Substitutions in a minibinder against a bacterial periplasmic protein

The starting design is a 63-residue minibinder with two helices joined by an acidic loop. Modelling gives it no reliable position on its target, a bacterial periplasmic protein. All structures and outcomes here are computed, and none has been checked by experiment.

Target: MKKLSSIFLALSISLIASETQTRTGTFPEKEMKTQNKEIAQMVAKEISSTLPQIIDKYTTLSSVKNNDTTLVYTFEINTGVKSDETVQKEDRTRMKQAVTTGICQSSRKFLEAGINTSYVYVSAKTKVRLFQFDIAQKDCPTNIN

Starting design: QELEEILKEIVKHFKDQFEELKEEAEEEEDDDDDGFLDRIAHVQNIFFFLLEILDRLVDRVIQ

Structure prediction before any mutation:
């Protein structure tokens, strides 16, 4: 007697696989946070393999990293004839609004899952931080129309 | 594994789209100081549109 050990072993494997796949539901905060971190890490690694990526004459995506569950994109800005201080002081209300709208549309599922985004802009020459936008789901009004 | 393969395809798509964006930006020239941040925002929104493809992939994984 005792071939039952083989049956229990197969059941255990099924439970492990099922648990891993089904735990992404509803609001188990700890499990979602762990999964979100792994997703952010993978996204950062895959995008980083193509970096630096020139986006236009003045903008290069130089880094994508995760800080826990936040994806951090760093852009190097060629400020041209403008000093870093001038760019730091410019009114960026229109830019922030346009960027927030675009991020909320393009990263809605990321933000809904709790993967936040941060967009850091540094001087290409000096690496001094020019400005930064942090966008989370709360920054995306669902009733804007 | 499936996620990783799809991510590689999307990253390849990013690279192709960035090359197209770079060529377009090189031909178009800015010249307005008030427009510096607005131009960056415009290009950023194109970049964010490419991220939408990645966003749809994450939705499948997160479920």
């Amino acid at each position: 007697m005792k071939k039952l050990s083989s049956i229990f072993l197969a059941l255990s494997i099924s439970l492990i696989a099922s648990e891993t796949q089904t735990r992404t539901g509803t609001f188990p905060e700890k499990e979602m946070k762990t999964q979100n971190k792994e997703i952010a890490q993978m996204v950062a690694k895959e995008i980083s393999s193509t970096l630096p990526q020139i986006i236009d004459k003045y903008t290069t995506l130089s880094s994508v990293k995760n800080n826990d569950t936040t994806l951090v994109y760093t852009f190097e800005i060629n400020t041209g004839v403008k000093s870093d201080e001038t760019v730091q002081k410019e009114d960026r209300t229109r830019m922030k609004q346009a960027v927030t709208t675009g991020i909320c549309q393009s990263s809605r599922k990321f933000l809904e899952a709790g993967i936040n985004t941060s967009y850091v802009y540094v001087s290409a020459k000096t690496k001094v931080r020019l400005f930064q936008f942090d966008i989370a789901q709360k920054d995306c009004p669902t009733n804007i129309n | 594994q499936e996620l990783e393969e799809i991510l590689k395809e999307i990253v390849k798509h990013f690279k192709d789209q960035f090359e197209e964006l770079k060529e377009e930006a090189e031909e178009e020239e800015d010249d307005d100081d008030d427009g510096f941040l607005d131009r960056i925002a415009h290009v950023q929104n194109i970049f964010f549109f490419l991220l939408e493809i990645l966003d749809r992939l994450v939705d499948r994984v997160i479920q």

Each trial changes the current lead, initially the starting design, and is compared with it. Substitutions always refer to the binder.

1. What does F48A do in the second helix? With the binder's position unsettled, F48 has no known partners. The predicted stability of the complex stays about the same. The variant is still unplaced, so removing this ring is not enough to seat the binder.

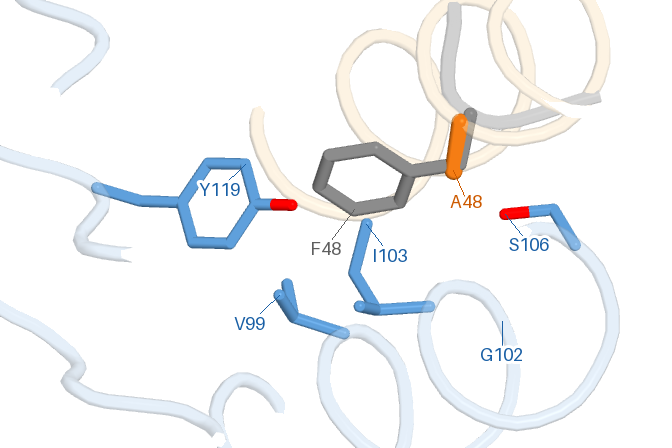
F48A near target G102, S106 and Y119, with the old side chain gray, the new one orange and target residues blue. Only one of the repeated predictions is pictured each time, with dashes for its possible hydrogen bonds; only those that persist from model to model count as bonds in the text.

2. What happens with L21R in the first helix and I40L in the second? Neither original residue has contacts that can be trusted. The pair makes little predicted difference. Adding a charge and reshaping a hydrophobic side chain leave the binder's position as uncertain as before.

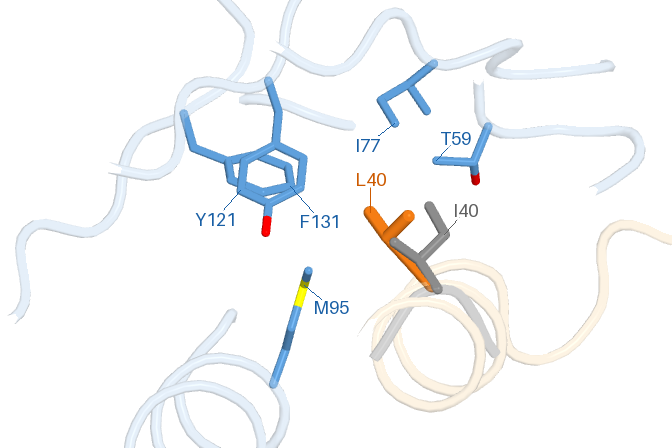
I40L with target I77, M95 and Y121.

3. How does V43I fare in the second helix? The binder's V43 has no established neighbors on the target. Predicted stability is essentially unchanged. Isoleucine adds one carbon to a similarly branched side chain, and no clear binding mode emerges.

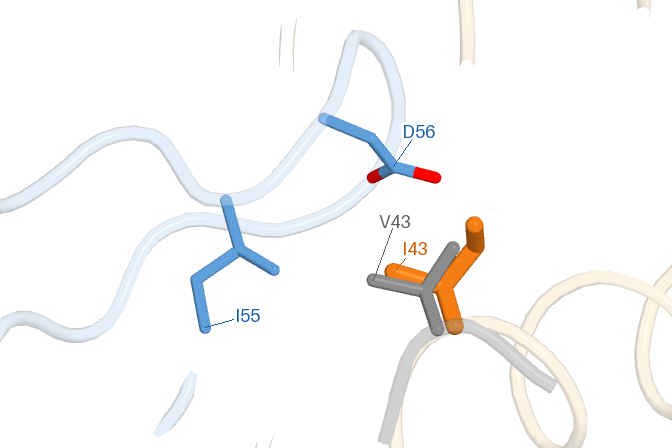
Binder V43I with target I55 and D56.

4. What comes of combining V11Y and F48H, one on each helix? Neither V11 nor F48 can be assigned a partner. The complex is predicted to be about as stable as before. Both new rings can form hydrogen bonds, but the binder remains unplaced, and the starting design stays the current lead.

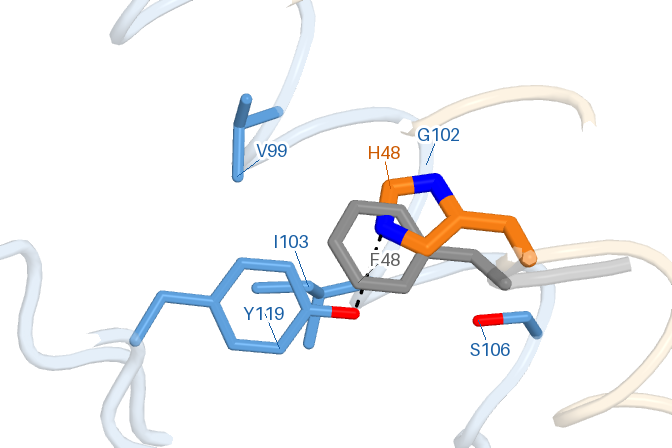
F48H with target G102, S106 and Y119.

5. What is the effect of F36W, at the start of the second helix? The contacts of F36 are undefined at this stage. The substitution is predicted to destabilize the complex and is dropped. Tryptophan's larger ring may be harder to accommodate, but with neither design reliably placed, contacts cannot explain the result.

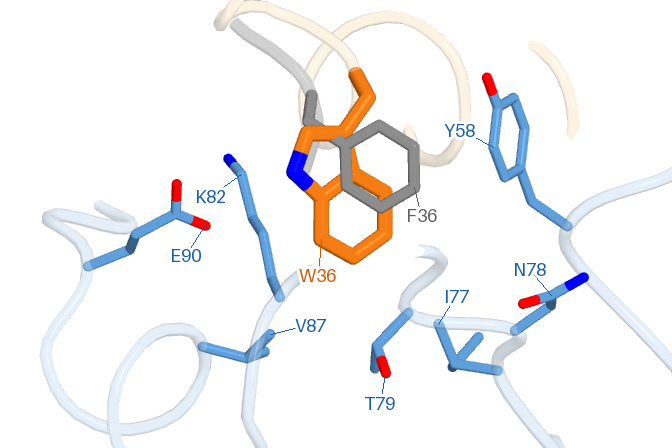
F36W with target Y58, I77, T79 and V87, the old binder laid onto the new pose.

6. How does the design respond to E29A in the loop together with F48S? Neither old residue has dependable contacts. The pair is predicted to stabilize the complex, and both substitutions enter the current lead. The binder now has a defined position, with A29 grazing target D56 and K57 and the backbone of S48 hydrogen bonding to target S106. Removing a negative charge near D56 may help, as may a small polar residue at 48. Alanine there did not help, so shrinking F48 seems insufficient, but neither substitution can be credited alone.

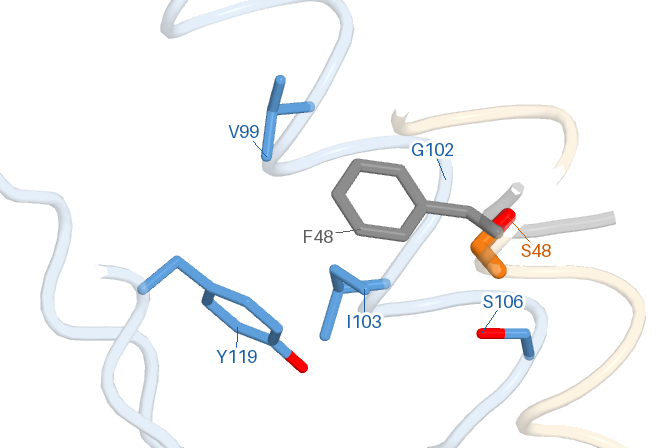
F48S with target G102, S106 and Y119.

7. What follows from F18L in the first helix? F18 rests against target Q53 and I55, on a strand. Leucine is predicted to destabilize the complex, so phenylalanine stays. The variant loses its defined position. Since leucine is also hydrophobic, the likely need is for the reach and flat face of the ring.

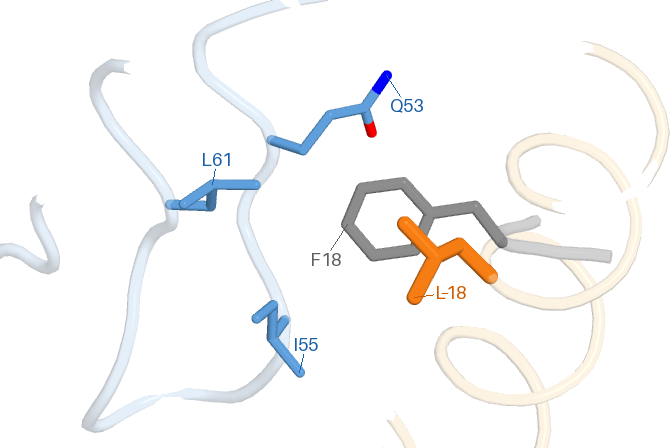
F18L with target Q53, I55 and L61, the variant laid onto the earlier design's pose.

8. What does E26Q do at the end of the first helix? E26 only brushes target I55 and D56. The model predicts a more stable complex, and Q26 is carried forward. It makes no persistent target contact in this structure. Elsewhere, the backbone of binder V61 gains a hydrogen bond to target Q35, while binder K22 loses its packing against Q53. Glutamine keeps glutamate's shape without its charge, so reduced repulsion from D56 is a plausible reason.

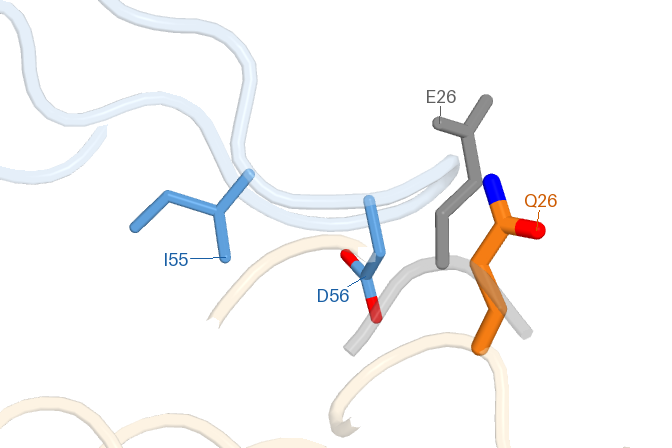
E26Q with target I55 and D56.

9. How do F18V and L54F fare together? F18 covers target Q53, I55 and L61, while L54, in the second helix, meets target I47 and F110. The pair is predicted to destabilize the complex severely and is discarded. No reliable placement survives. Valine probably leaves a gap at 18, consistent with the leucine result, and phenylalanine may crowd the site at 54. Their separate effects are unknown.

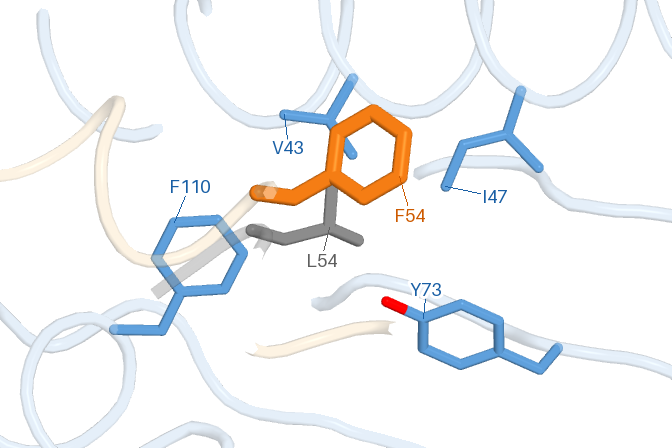
L54F with target V43, I47, Y73 and F110.

10. What happens with V58Y, late in the second helix? V58 lies against target K109 and F110. Predicted stability hardly moves, and the current lead keeps valine. Tyrosine retains those neighbors, reaches target I39, A113 and I115, and hydrogen bonds to N36. However, the backbone bond from binder V61 to target Q35 disappears, which may offset the gains. More contact need not mean a better interface.

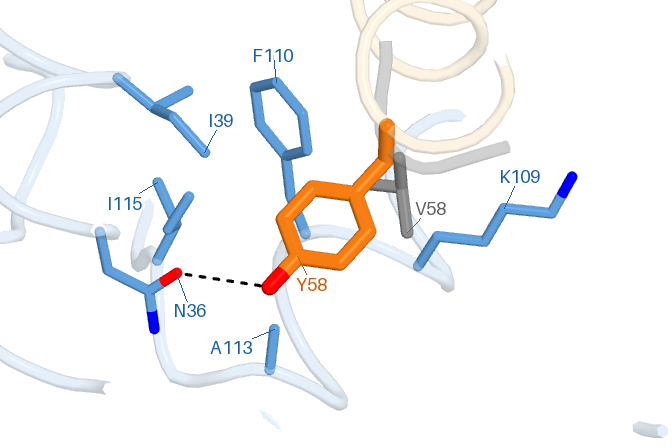
V58Y with target N36, I39, K109, F110, A113 and I115.

11. What is the effect of L3M, near the binder's N-terminus? L3 touches M42 on a target helix. The prediction is roughly neutral, so L3 stays. Methionine keeps that contact and extends to target E38, while binder Q44 loses contact with target F75. This end of the interface appears to tolerate either hydrophobic side chain.

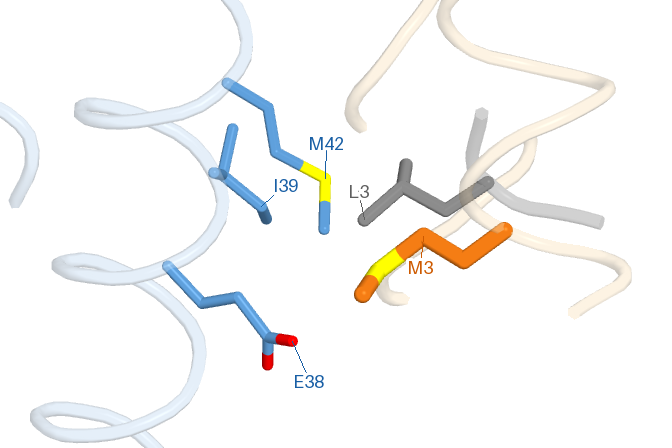
L3M with target E38, I39 and M42.

12. What comes of E4A with A25K, at opposite ends of the first helix? E4 leans on target M42, and A25 lightly touches target I55 and D56. A large destabilization is predicted, and neither is kept. The binder's position becomes uncertain. Lysine might seem suited to D56, but it could be too long for the space alanine occupies. Losing E4's packing could also matter, and the trial cannot separate the two.

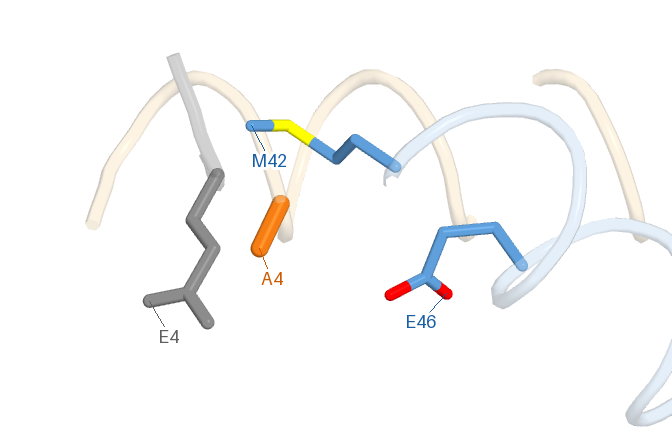
E4A with target M42 and E46.

13. How does the design respond to K22H and F36M? K22, in the first helix, hydrogen bonds to target Q53 and lies along I55. F36 nestles among target Y58, I77, T79, K82 and V87. Together the substitutions are predicted to destabilize the complex greatly, and the current lead stands. The variant has no settled position. Histidine may fall short of Q53, and flexible methionine may fill the ring's site poorly. The earlier tryptophan result also hints at a preference for phenylalanine, though F36M is not isolated here.

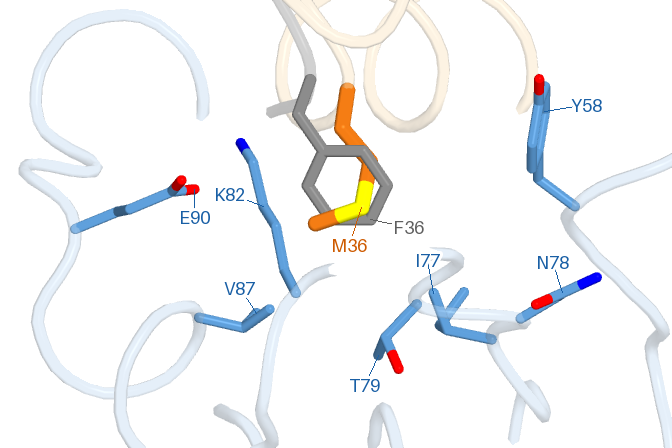
F36M with target Y58, I77, T79, K82 and V87.

14. What does D38F do, early in the second helix? D38 forms a salt bridge with target R94. The complex is predicted to be far less stable, so aspartate remains. The binder can no longer be placed reliably. Losing the charge pair is a likely cause, although a bulky ring beside the acidic loop could also disturb the binder itself.

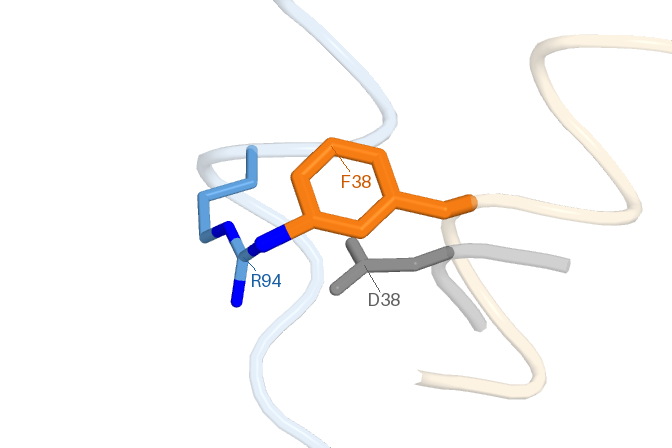
D38F with target R94.

15. What follows from Q44G, within the second helix? Q44 contacts target F75 and V99 and hydrogen bonds to Y121. Glycine is predicted to stabilize the complex and joins the current lead. It only skims target Y119 and Y121. The contacts do not explain the gain, and glycine usually weakens a helix. Perhaps glutamine was crowded in this largely hydrophobic site, and removing it lets the helix settle against the target's strands.

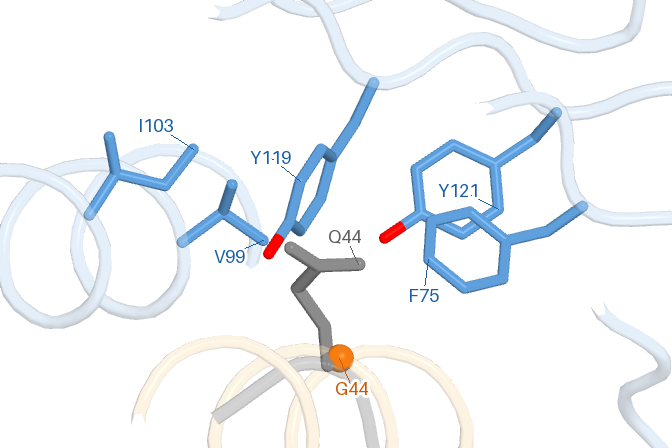
Q44G with target F75, V99, Y119 and Y121.

16. How does L7V fare in the first helix? L7 touches target M42, V43 and E46. The computed effect is stabilizing, and V7 is carried forward. Valine keeps M42 and V43 but gives up E46. Binder V11 now reaches target I47, and binder L54 reaches target V43. The shorter side chain may let the helices fit more snugly, apparently outweighing a new close approach between the negative charges of binder E4 and target E46.

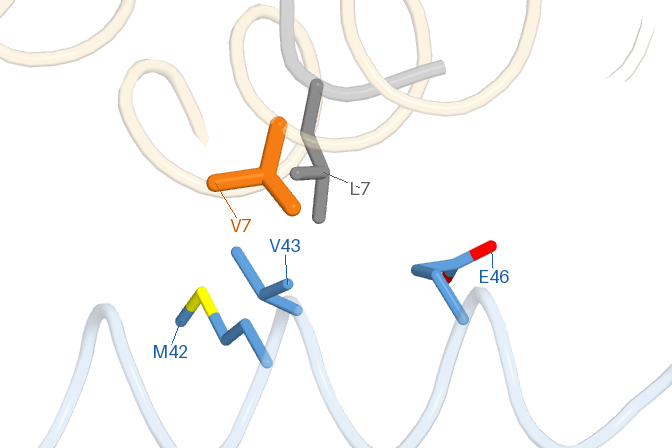
L7V with target M42, V43 and E46.

17. What happens when F14Y is paired with L54M? F14, in the first helix, touches target I47, and L54 sits against target V43, I47 and F110. The pair is predicted to destabilize the complex sharply and is set aside. The defined binding position is lost. Tyrosine may bury a hydroxyl without a partner, or methionine may fit less well than leucine. Both variants at 54 came with another substitution, so leucine's importance remains an inference.

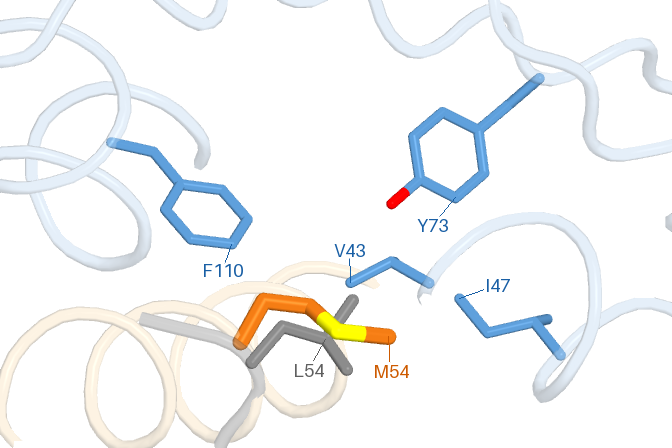
L54M with target V43, I47, Y73 and F110.

18. What is the effect of V61I, near the C-terminus? V61 rests on target I39. Predicted stability is about level, and the current lead keeps valine. Isoleucine touches target Q35 as well as I39, but binder L3 loses its own contact with I39. The exchange may simply cancel out.

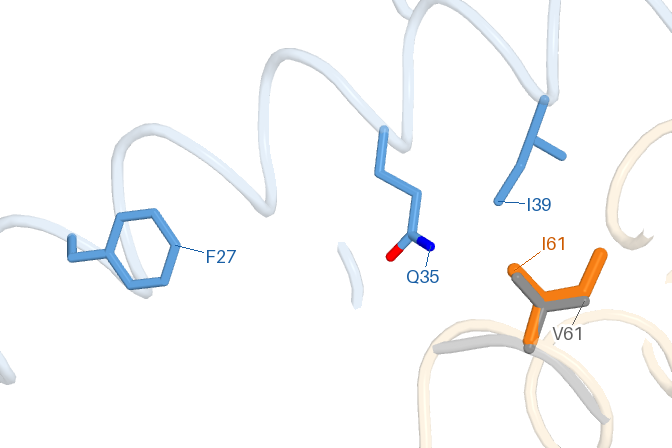
V61I with target Q35 and I39.

The best design overall is the lead from trial 16, carrying L7V, E26Q, E29A, Q44G and F48S. It is predicted to form a far more stable complex than the starting design, with a confidently modelled interface.

Final design: QELEEIVKEIVKHFKDQFEELKEEAQEEADDDDDGFLDRIAHVGNIFSFLLEILDRLVDRVIQ

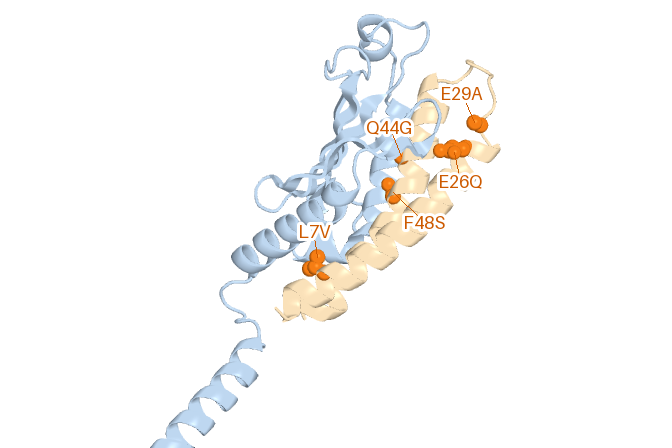
The whole final complex, with the target pale blue, the binder pale orange and side chains that differ from the start as orange spheres.

Against this target, the predictions favor a broad hydrophobic face spread over both binder helices. Binder L3, V7, V11, F14, L54, V58 and V61 cover the target's helical patch of I39, M42, V43, I47 and F110. Valine is preferred to leucine at 7, while extra reach at 3, 58 or 61 brings no predicted gain. Along the target's strands and loops, phenylalanine is favored at binder 18, against I55 and L61, and probably at 36, against Y58 and I77. Binder I40, F47 and L51 extend this surface toward target M95, Y73, F75 and Y119, though their contributions are not established.

Small residues appear to suit the middle of the second helix: glycine at 44 and probably serine at 48, which hydrogen bonds to target S106 and Y119 in the final model. Near target D56, the predictions favor neutral glutamine at binder 26, which in that model bonds to the backbone of target I55, and possibly alanine at 29. They also favor keeping aspartate at 38, the earlier partner of target R94, although that bridge is not among the final contacts. The final model pairs binder R39 with target D56, D59 with target K109, and K22 with target Q53.

The predictions argue against shrinking F18, enlarging F36, putting a ring at 38 or adding negative charge near target D56. Changes at binder 4, 14, 22, 25 and 54 also call for caution, although their large predicted losses all come from paired substitutions.